# Nanobody mutations at the surface of an Hpt domain

The target is an Hpt domain-containing protein from Desulfovibrio.

Target sequence: MHEPITTAWMEEMTVKRPALVARMFAVFLEEEPKRLEAVRKALADGDAETLRFLAHSLKGASAALGAEILRGHCLALEQAAGSGDLTTAPACLLDLERELDRVFGFMRGHLDRAATA

Starting nanobody, numbered sequentially along the chain: QVQLQESGGGLVQAGGSLRLSCAASGSTSSIIAMGWYRQAPGKEREQVAGISIFGSTNYADSVKGRFTISRDNDTVYLQMNSLKPEDTAVYYCAAEDPEVSPRPGVMDYWGQGTQVTVSS

Backbone model:
């Protein structure tokens, strides 16, 4: 599993609902940087309950997009927050941020190609 | 086609609460966002609250801290607390479907509306 969004998801969705795909990517690119800032603040504040909630929400968004690698990192952060183990959460967040950047780049690339097609 | 059905409106004293519900039915798989709009007599319709498929919410400044939008599958709720007489309006549920209209933020489906009346 190497692509930020699975090939199966992309092939099915871009054929059946290309306008929805473009809109989902645009909405994700607009909203998730703000959620990431809230995640960072919750971790900095030691607010495990808020951190768990936010990780859970991003996990759901990742699942809806076929972003399976990102989903896995969200699950790890959610589990760290849910157990109250905030000593491992920074490493989980670093992994999540790296994968989220890959997802953002993938989405922007898709939207750029759709705009020039 | 998508049908939106609002419920939960009524008459309430200022300071009171109401909870509106909006059930979406039909071909709902392409809906990217749902929201609540309101229109008072003699005024233009305005957005009150919105929620995306990823759960992010937005609110008009006039209702921030008093209203909460939430979603459970194809049903959207608006919890309205600390109601004021100026909240009196017909409240409409709306949904955005990019496969109907690709313009961002254009609501493609609308409910019939539910009356909310807040008395002093």
């Amino acid at each position: 599993m190497h692509e930020p969004i699975t090939t199966a998801w992309m092939e099915e969705m871009t054929v059946k609902r290309p306008a929805l795909v473009a809109r989902m990517f645009a909405v994700f690119l607009e909203e998730e940087p703000k959620r990431l800032e809230a995640v960072r603040k919750a971790l900095a504040d030691g607010d495990a309950e808020t951190l768990r909630f936010l990780a859970h929400s991003l996990k759901g968004a990742s699942a809806a997009l076929g972003a399976e690698i990102l989903r896995g990192h969200c699950l790890a952060l959610e589990q760290a927050a849910g157990s109250g183990d905030l000593t491992t959460a920074p490493a989980c967040l670093l992994d999540l941020e790296r994968e989220l950047d890959r997802v953002f780049g993938f989405m922007r690339g898709h939207l750029d190609r759709a705009a020039t097609a | 086609q998508v049908q939106l059905q609002e419920s939960g409106g009524g008459l309430v004293q200022a300071g009171g609460s109401l909870r509106l519900s909006c059930a979406a039915s039909g071909s709902t798989s392409s809906i990217i966002a749902m929201g609540w709009y309101r229109q008072a007599p003699g005024k233009e319709r305005e957005q009150v609250a919105g929620i995306s498929i990823f759960g992010s919410t937005n609110y008009a400044d006039s209702v921030k801290g008093r209203f909460t939008i939430s979603r459970d599958n194809d049903t959207v709720y608006l919890q309205m607390n600390s109601l004021k007489p100026e909240d009196t309006a017909v409240y409409y549920c709306a949904a955005e479907d990019p496969e109907v209209s690709p313009r961002p933020g254009v609501m493609d489906y609308w409910g019939q509306g539910t009356q909310v009346t807040v008395s002093s």

All structures and binding effects here come from computation, not from measurement.

## The CDR3 and CDR2 loops

What happens when Glu99 in the nanobody's CDR3 is mutated to Met?

Prediction: Computed binding goes down sharply, so the starting design remains the baseline. Both side chains lie against target Arg17 and Ala19, but only glutamate hydrogen-bonds to the backbone of Ala19 and Leu20. Its carboxylate probably anchors the loop in a way methionine cannot.

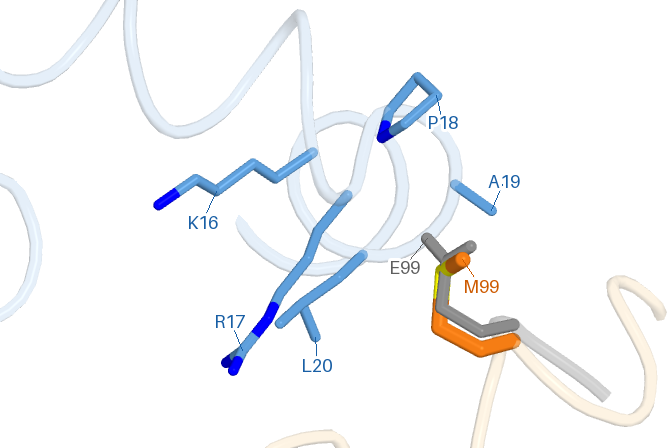
Glu99 to Met near target Arg17, Ala19 and Leu20, with the old side chain gray, the new one orange and target residues blue. Dashes in these pictures mark polar contacts in a single prediction; the text goes by what most predictions agree on, which may be fewer bonds.

How does Ile53 to Leu in CDR2 fare together with Val106 to Glu in CDR3?

Prediction: This mutant is inferior by the score. Leucine keeps isoleucine's contact with target Met24, and neither residue at 106 has a lasting hold on the target. Binder Ser56 loses its hydrogen bond to target Glu31, but neither mutation can be singled out as the cause.

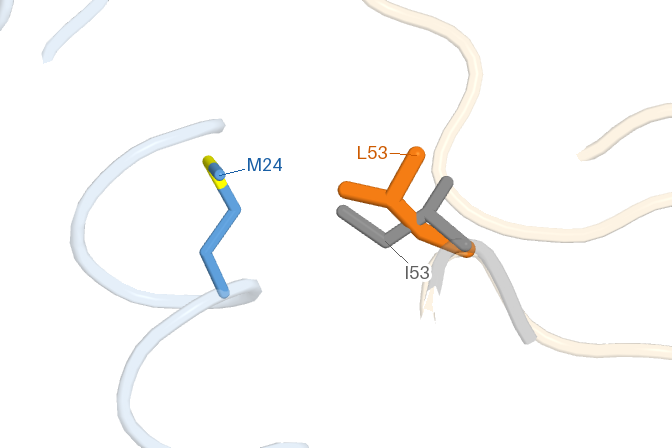
Ile53 to Leu beside target Met24.

What does Phe54 to Leu do in CDR2?

Prediction: It brings a large predicted loss. Phe54 nestles among target Met24, Val27, Phe28, Ala61 and Leu65, while its backbone hydrogen-bonds to Arg35. The mutant cannot be placed reliably on the target, which suggests that leucine is too small or the wrong shape for this hydrophobic patch.

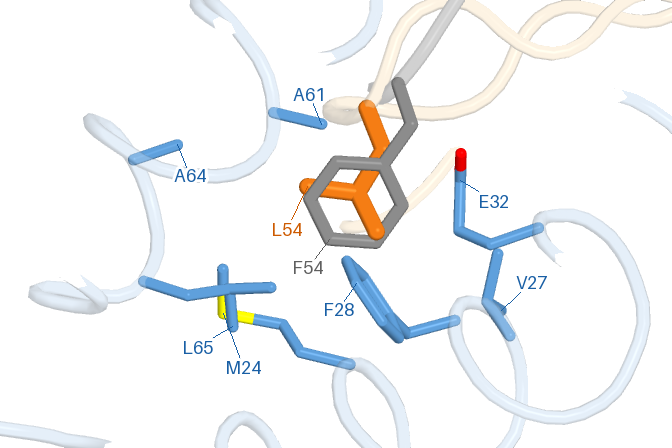
Phe54 to Leu among target Met24, Val27, Phe28, Ala61 and Leu65.

What follows from combining Ser56 to Asn in CDR2 with Pro98 to Met in CDR3?

Prediction: The pair scores far below the baseline. Ser56 hydrogen-bonds to target Glu31, and Pro98 rests against target Ala19, Leu20 and Arg23. The mutant's position is too uncertain to assign new contacts. Losing proline's rigidity might matter, but the two effects cannot be separated.

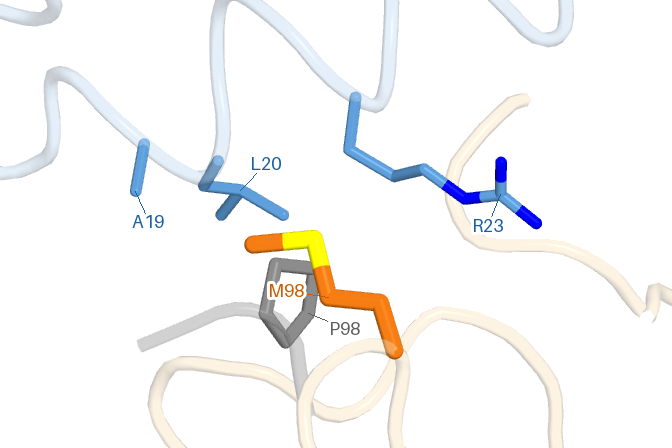
Pro98 to Met near target Ala19, Leu20 and Arg23.

How do Ser30 to Asn in CDR1 and Ile53 to Phe compare with the baseline?

Prediction: They score about level with it and are not kept. Ser30 only grazes target Arg17 and Leu20, whereas asparagine hydrogen-bonds to Arg17. Phe53 adds target Ala64 to the Met24 contact. The loss of binder Ser56's hydrogen bond to target Glu31 may offset these additions.

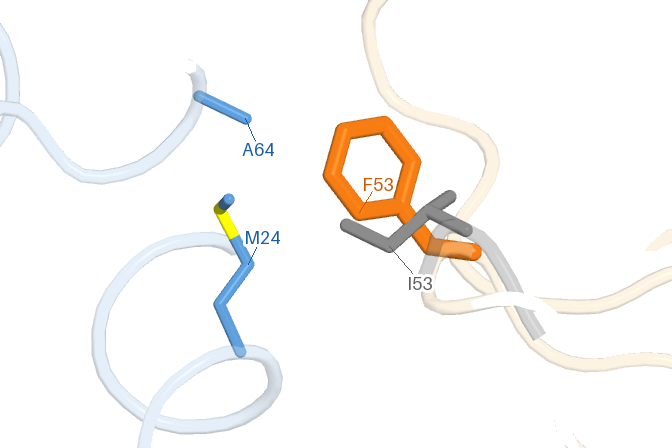
Ile53 to Phe beside target Met24 and Ala64.

## Around target Arg23 and Glu31

What is the effect of Glu96 to Asp in CDR3?

Prediction: Computed binding hardly moves, and Glu96 stays. Both acids form a salt bridge with target Arg23, so a side chain shorter by one carbon apparently serves as well.

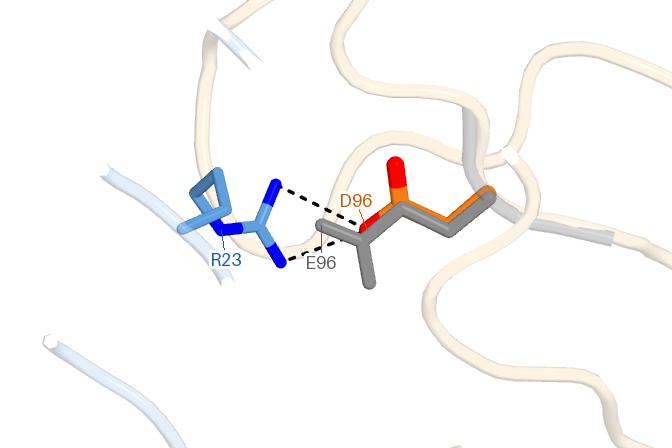
Glu96 to Asp facing target Arg23.

What about Ser52 to Asn in CDR2 with Pro104 to Asp in CDR3?

Prediction: The combination is predicted to diminish binding. Pro104 only brushes target Arg23, while aspartate forms a salt bridge with it. However, Asn52 leans on target Val27 in place of serine's hydrogen bond to Glu31, and binder Ser56 loses its own bond to Glu31. Those losses may outweigh the new charge pair.

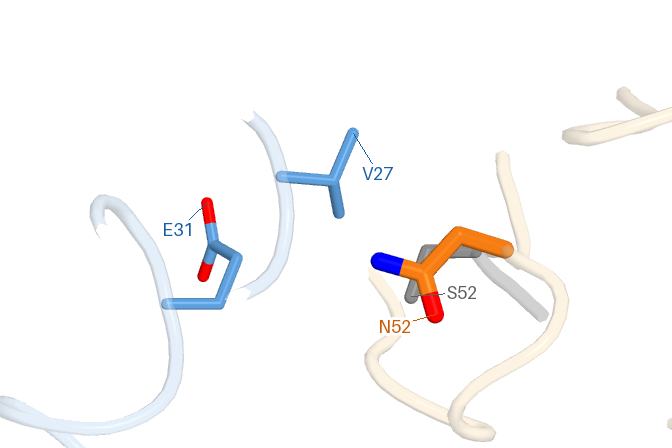
Ser52 to Asn near target Val27 and Glu31.

How does Pro104 to Gln fare alone?

Prediction: The score is essentially unchanged, and so is the baseline. Glutamine lies against target Arg23 more fully than proline does, but this contact seems to add little.

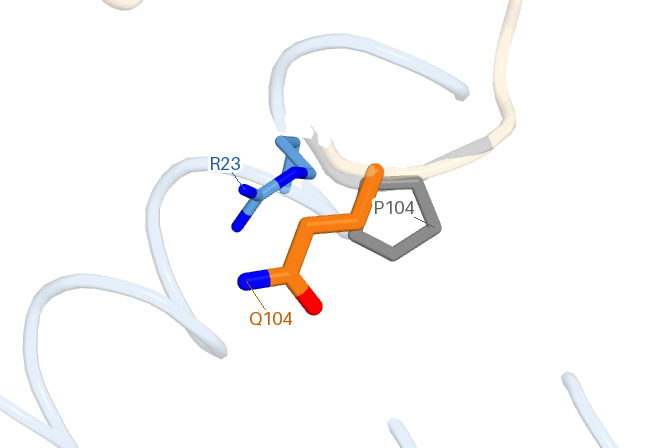
Pro104 to Gln beside target Arg23.

And Pro104 to Arg?

Prediction: This is a predicted gain, and Arg104 enters the baseline. Arginine also lies along target Arg23, but reaches Glu30 to form a salt bridge. Since glutamine makes no difference, that bridge is the likely benefit. It apparently outweighs both the like charge of Arg23 and the loss of binder Ser56's hydrogen bond to target Glu31.

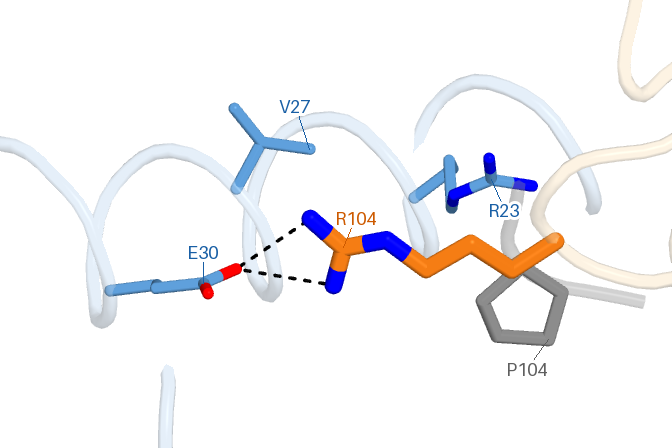
Pro104 to Arg with target Arg23, Val27 and Glu30.

## The CDR2 side of the interface

With Arg104 in place, what does Ser52 to Ile do?

Prediction: Computed binding goes down. Isoleucine touches target Val27 but cannot replace serine's hydrogen bond to Glu31. The hydrophobic contact seems a poor exchange for a polar partner to that carboxylate.

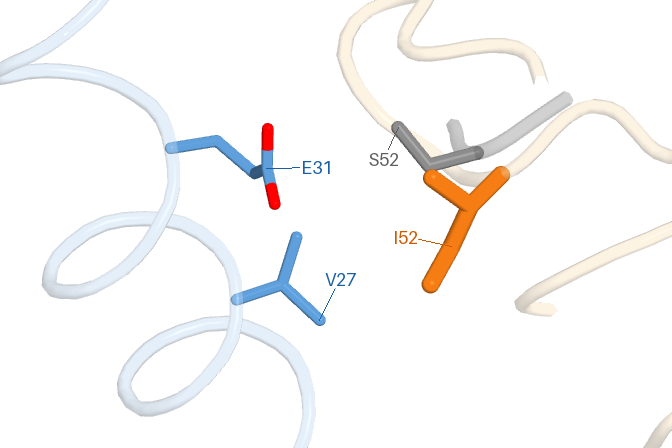
Ser52 to Ile near target Val27 and Glu31.

What happens with Ser56 to Asp?

Prediction: The mutant is far inferior by the score. Like serine, aspartate sits against target Glu31. It gains a salt bridge with Arg35, but its charge lies close to both Glu31 and Glu32, and repulsion probably dominates. Binder Ser52 also loses its bond to Glu31, while binder Ile32 and Glu99 lose contact with target Leu20 and Arg17, respectively.

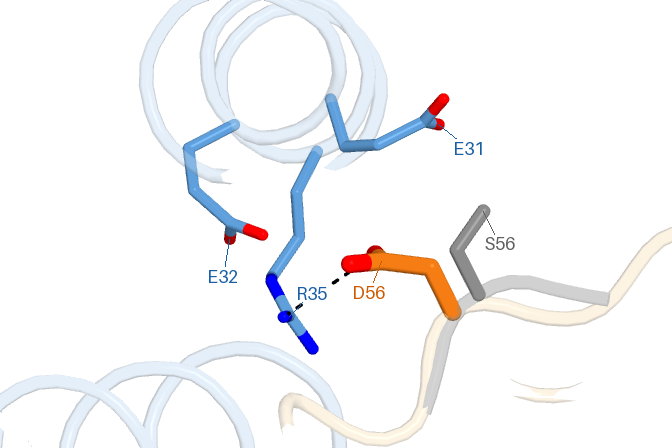
Ser56 to Asp among target Glu31, Glu32 and Arg35.

How does Ser56 to Tyr compare?

Prediction: It roughly ties with the baseline, so serine stays. Tyrosine spreads beyond target Glu31 to Val27 and Arg35, and hydrogen-bonds to the side chain and backbone of Glu32. Binder Ser52 loses its bond to Glu31, perhaps cancelling the benefit. Bulk here seems easier to accommodate than negative charge.

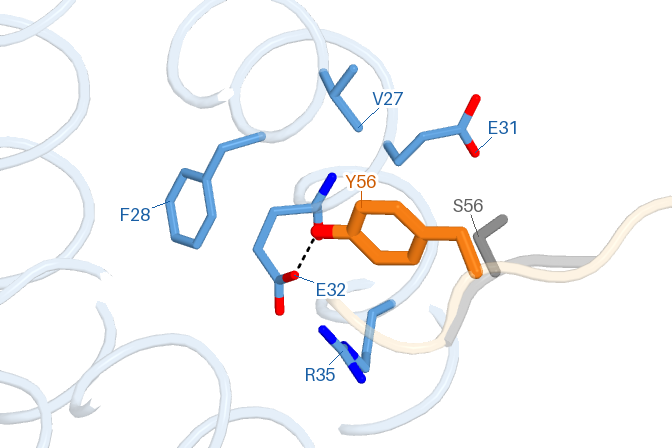
Ser56 to Tyr near target Val27, Glu31, Glu32 and Arg35.

What does Phe54 to Leu do on the baseline carrying Arg104?

Prediction: Again it is predicted to diminish binding greatly. Phenylalanine's contacts with target Met24, Val27, Phe28, Ala61 and Leu65 give way to an uncertain binding position. The salt bridge offered by Arg104 apparently cannot compensate for the missing ring.

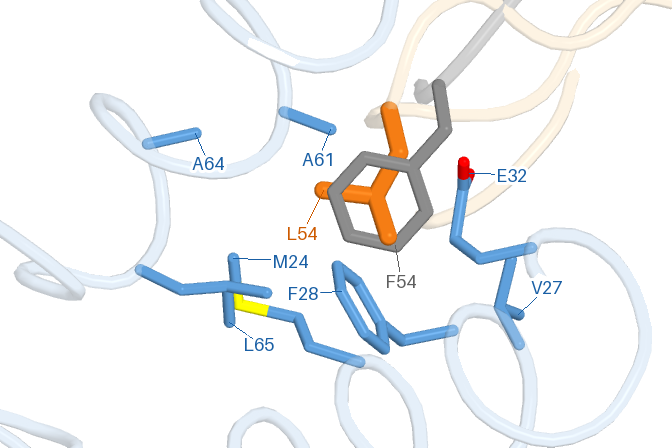
Phe54 to Leu by target Met24, Val27, Phe28, Ala61 and Leu65.

## CDR1 and its neighbors

What is the effect of Ile32 to Phe in CDR1?

Prediction: The mutant scores above the baseline and replaces it. Phenylalanine keeps isoleucine's contacts with target Leu20, Arg23 and Met24 and extends to Val27, probably covering this helical face more fully.

Hydrogen bonds shift too. Binder Ser56 takes over from Ser52 in bonding to target Glu31, though it sits less snugly there. The backbone of binder Arg103 gains a bond to target Arg23, and that of Phe54 loses its bond to target Arg35.

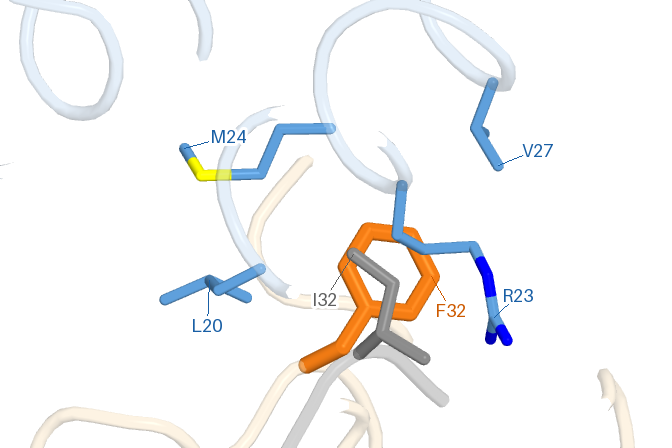
Ile32 to Phe against target Leu20, Arg23, Met24 and Val27.

How does Ser29 to Arg in CDR1 fare alongside Ser52 to Asn?

Prediction: Computed binding goes up, and both mutations join the baseline. Ser52 has no stable target contact by now, whereas Asn52 hydrogen-bonds to Glu31, which it does not do in the earlier pairing with Asp104. Arg29 stays against target Arg17 but trades serine's hydrogen bonds for a nearby like charge. Asn52 offers the easier chemical explanation, though neither mutation is tested alone.

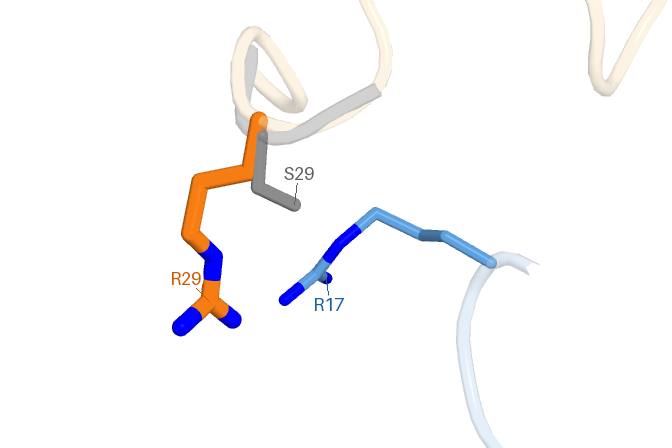
Ser29 to Arg beside target Arg17.

What comes of Ser30 to Gly together with Ser56 to Gly?

Prediction: There is no clear change by the score, and both serines stay. Ser30 lies against target Arg17, while glycine only skims Arg17 and Leu20; binder Arg29 also slips off Arg17. Position 56 makes marginal contact with target Glu31 either way. Neither hydroxyl seems essential on this baseline.

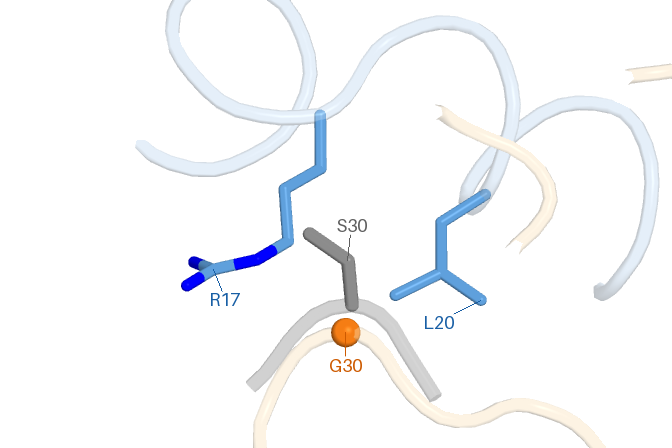
Ser30 to Gly near target Arg17 and Leu20.

What does Phe32 to Asp do?

Prediction: The result is a steep predicted loss. Aspartate forms a salt bridge with target Arg23 but gives up Leu20, Met24 and Val27. A small charged group seems ill suited to this largely hydrophobic surface, even with a partner in reach.

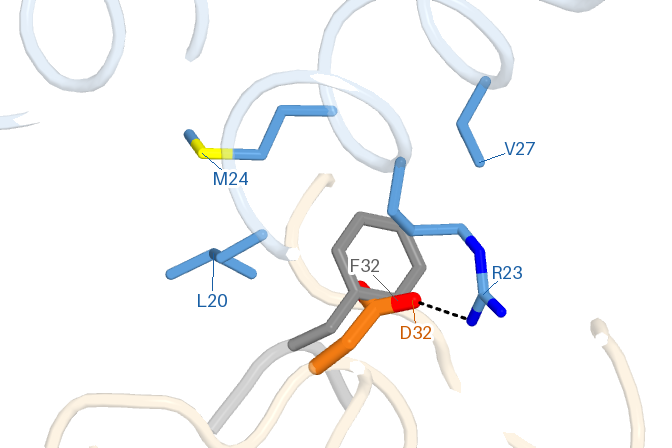
Phe32 to Asp near target Leu20, Arg23, Met24 and Val27.

How about Phe32 to Tyr with Ser101 to His in CDR3?

Prediction: The mutant scores about even with the baseline and is not adopted. Tyrosine keeps target Leu20 and Arg23 but loses Met24 and Val27, while position 101 stays at the fringe of Arg23. Binder Asn52 loses its bond to target Glu31. Possible compensation comes from binder Arg29, whose backbone now bonds to target Arg17, and Ile53, which reaches target Leu20.

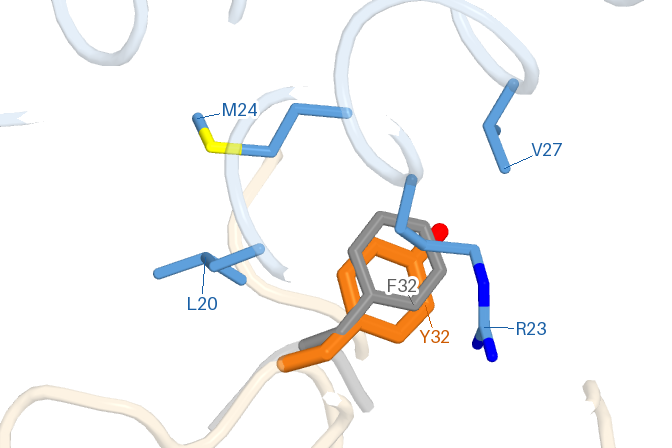
Phe32 to Tyr with target Leu20, Arg23, Met24 and Val27.

What happens with Phe32 to Ile, the starting residue at this position?

Prediction: It scores far below the baseline. Isoleucine holds only target Arg23 and Met24, losing Leu20 and Val27. Binder Glu99 gains a salt bridge with target Arg17, but binder Arg29, Asn52 and Pro98 lose their respective contacts with target Arg17, Glu31 and Ala19. The ring may help seat all three loops.

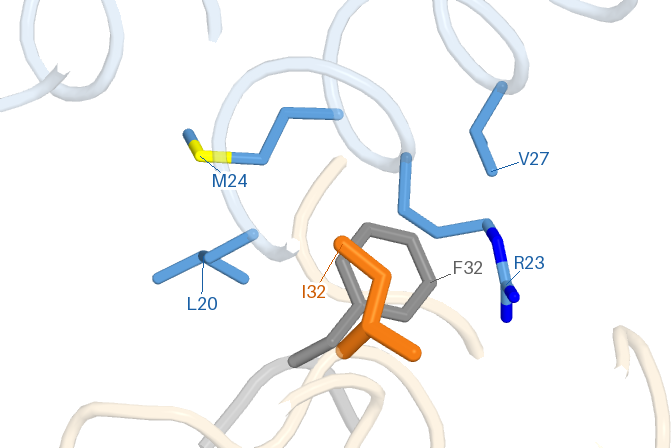
Phe32 to Ile beside target Leu20, Arg23, Met24 and Val27.

## The whole interface

The best design carries Ser29 to Arg, Ile32 to Phe, Ser52 to Asn and Pro104 to Arg. It is far superior to the start by the score, and its interface is modelled with confidence.

Final sequence: QVQLQESGGGLVQAGGSLRLSCAASGSTRSIFAMGWYRQAPGKEREQVAGINIFGSTNYADSVKGRFTISRDNDTVYLQMNSLKPEDTAVYYCAAEDPEVSPRRGVMDYWGQGTQVTVSS

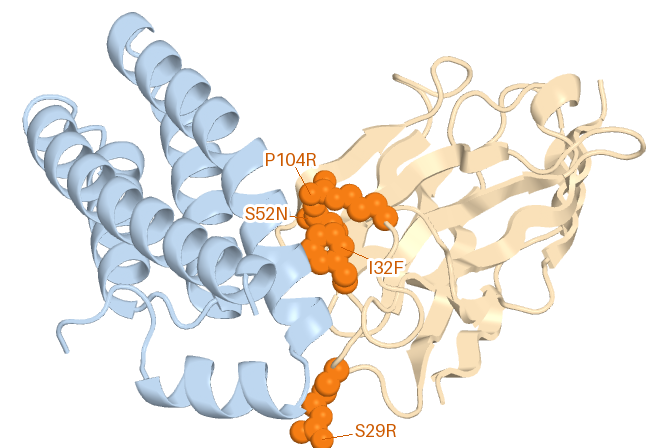
The final complex, with the target pale blue, the binder pale orange and side chains that differ from the start as orange spheres.

The predictions favor two aromatic anchors on the binder: Phe54 against target Met24, Val27, Phe28, Ala61 and Leu65, and Phe32 across target Leu20, Arg23, Met24 and Val27. Tyrosine at 32 appears tolerable, though it is tested only in a pair.

Around them, the predictions favor Glu99 bonding to the target backbone at Ala19 and Leu20, either acid at 96 for target Arg23, and Arg104 reaching target Glu30. Position 52 seems best served by a small polar residue able to hydrogen-bond to target Glu31. Ile53 and Pro98 supply further hydrophobic contact, though neither is tested alone.

They argue against leucine at 54, isoleucine or aspartate at 32, methionine at 99, isoleucine at 52, and aspartate at 56 beside target Glu31 and Glu32. A new salt bridge is not expected to pay off if it costs hydrophobic contact or places an acid among the target's own acids.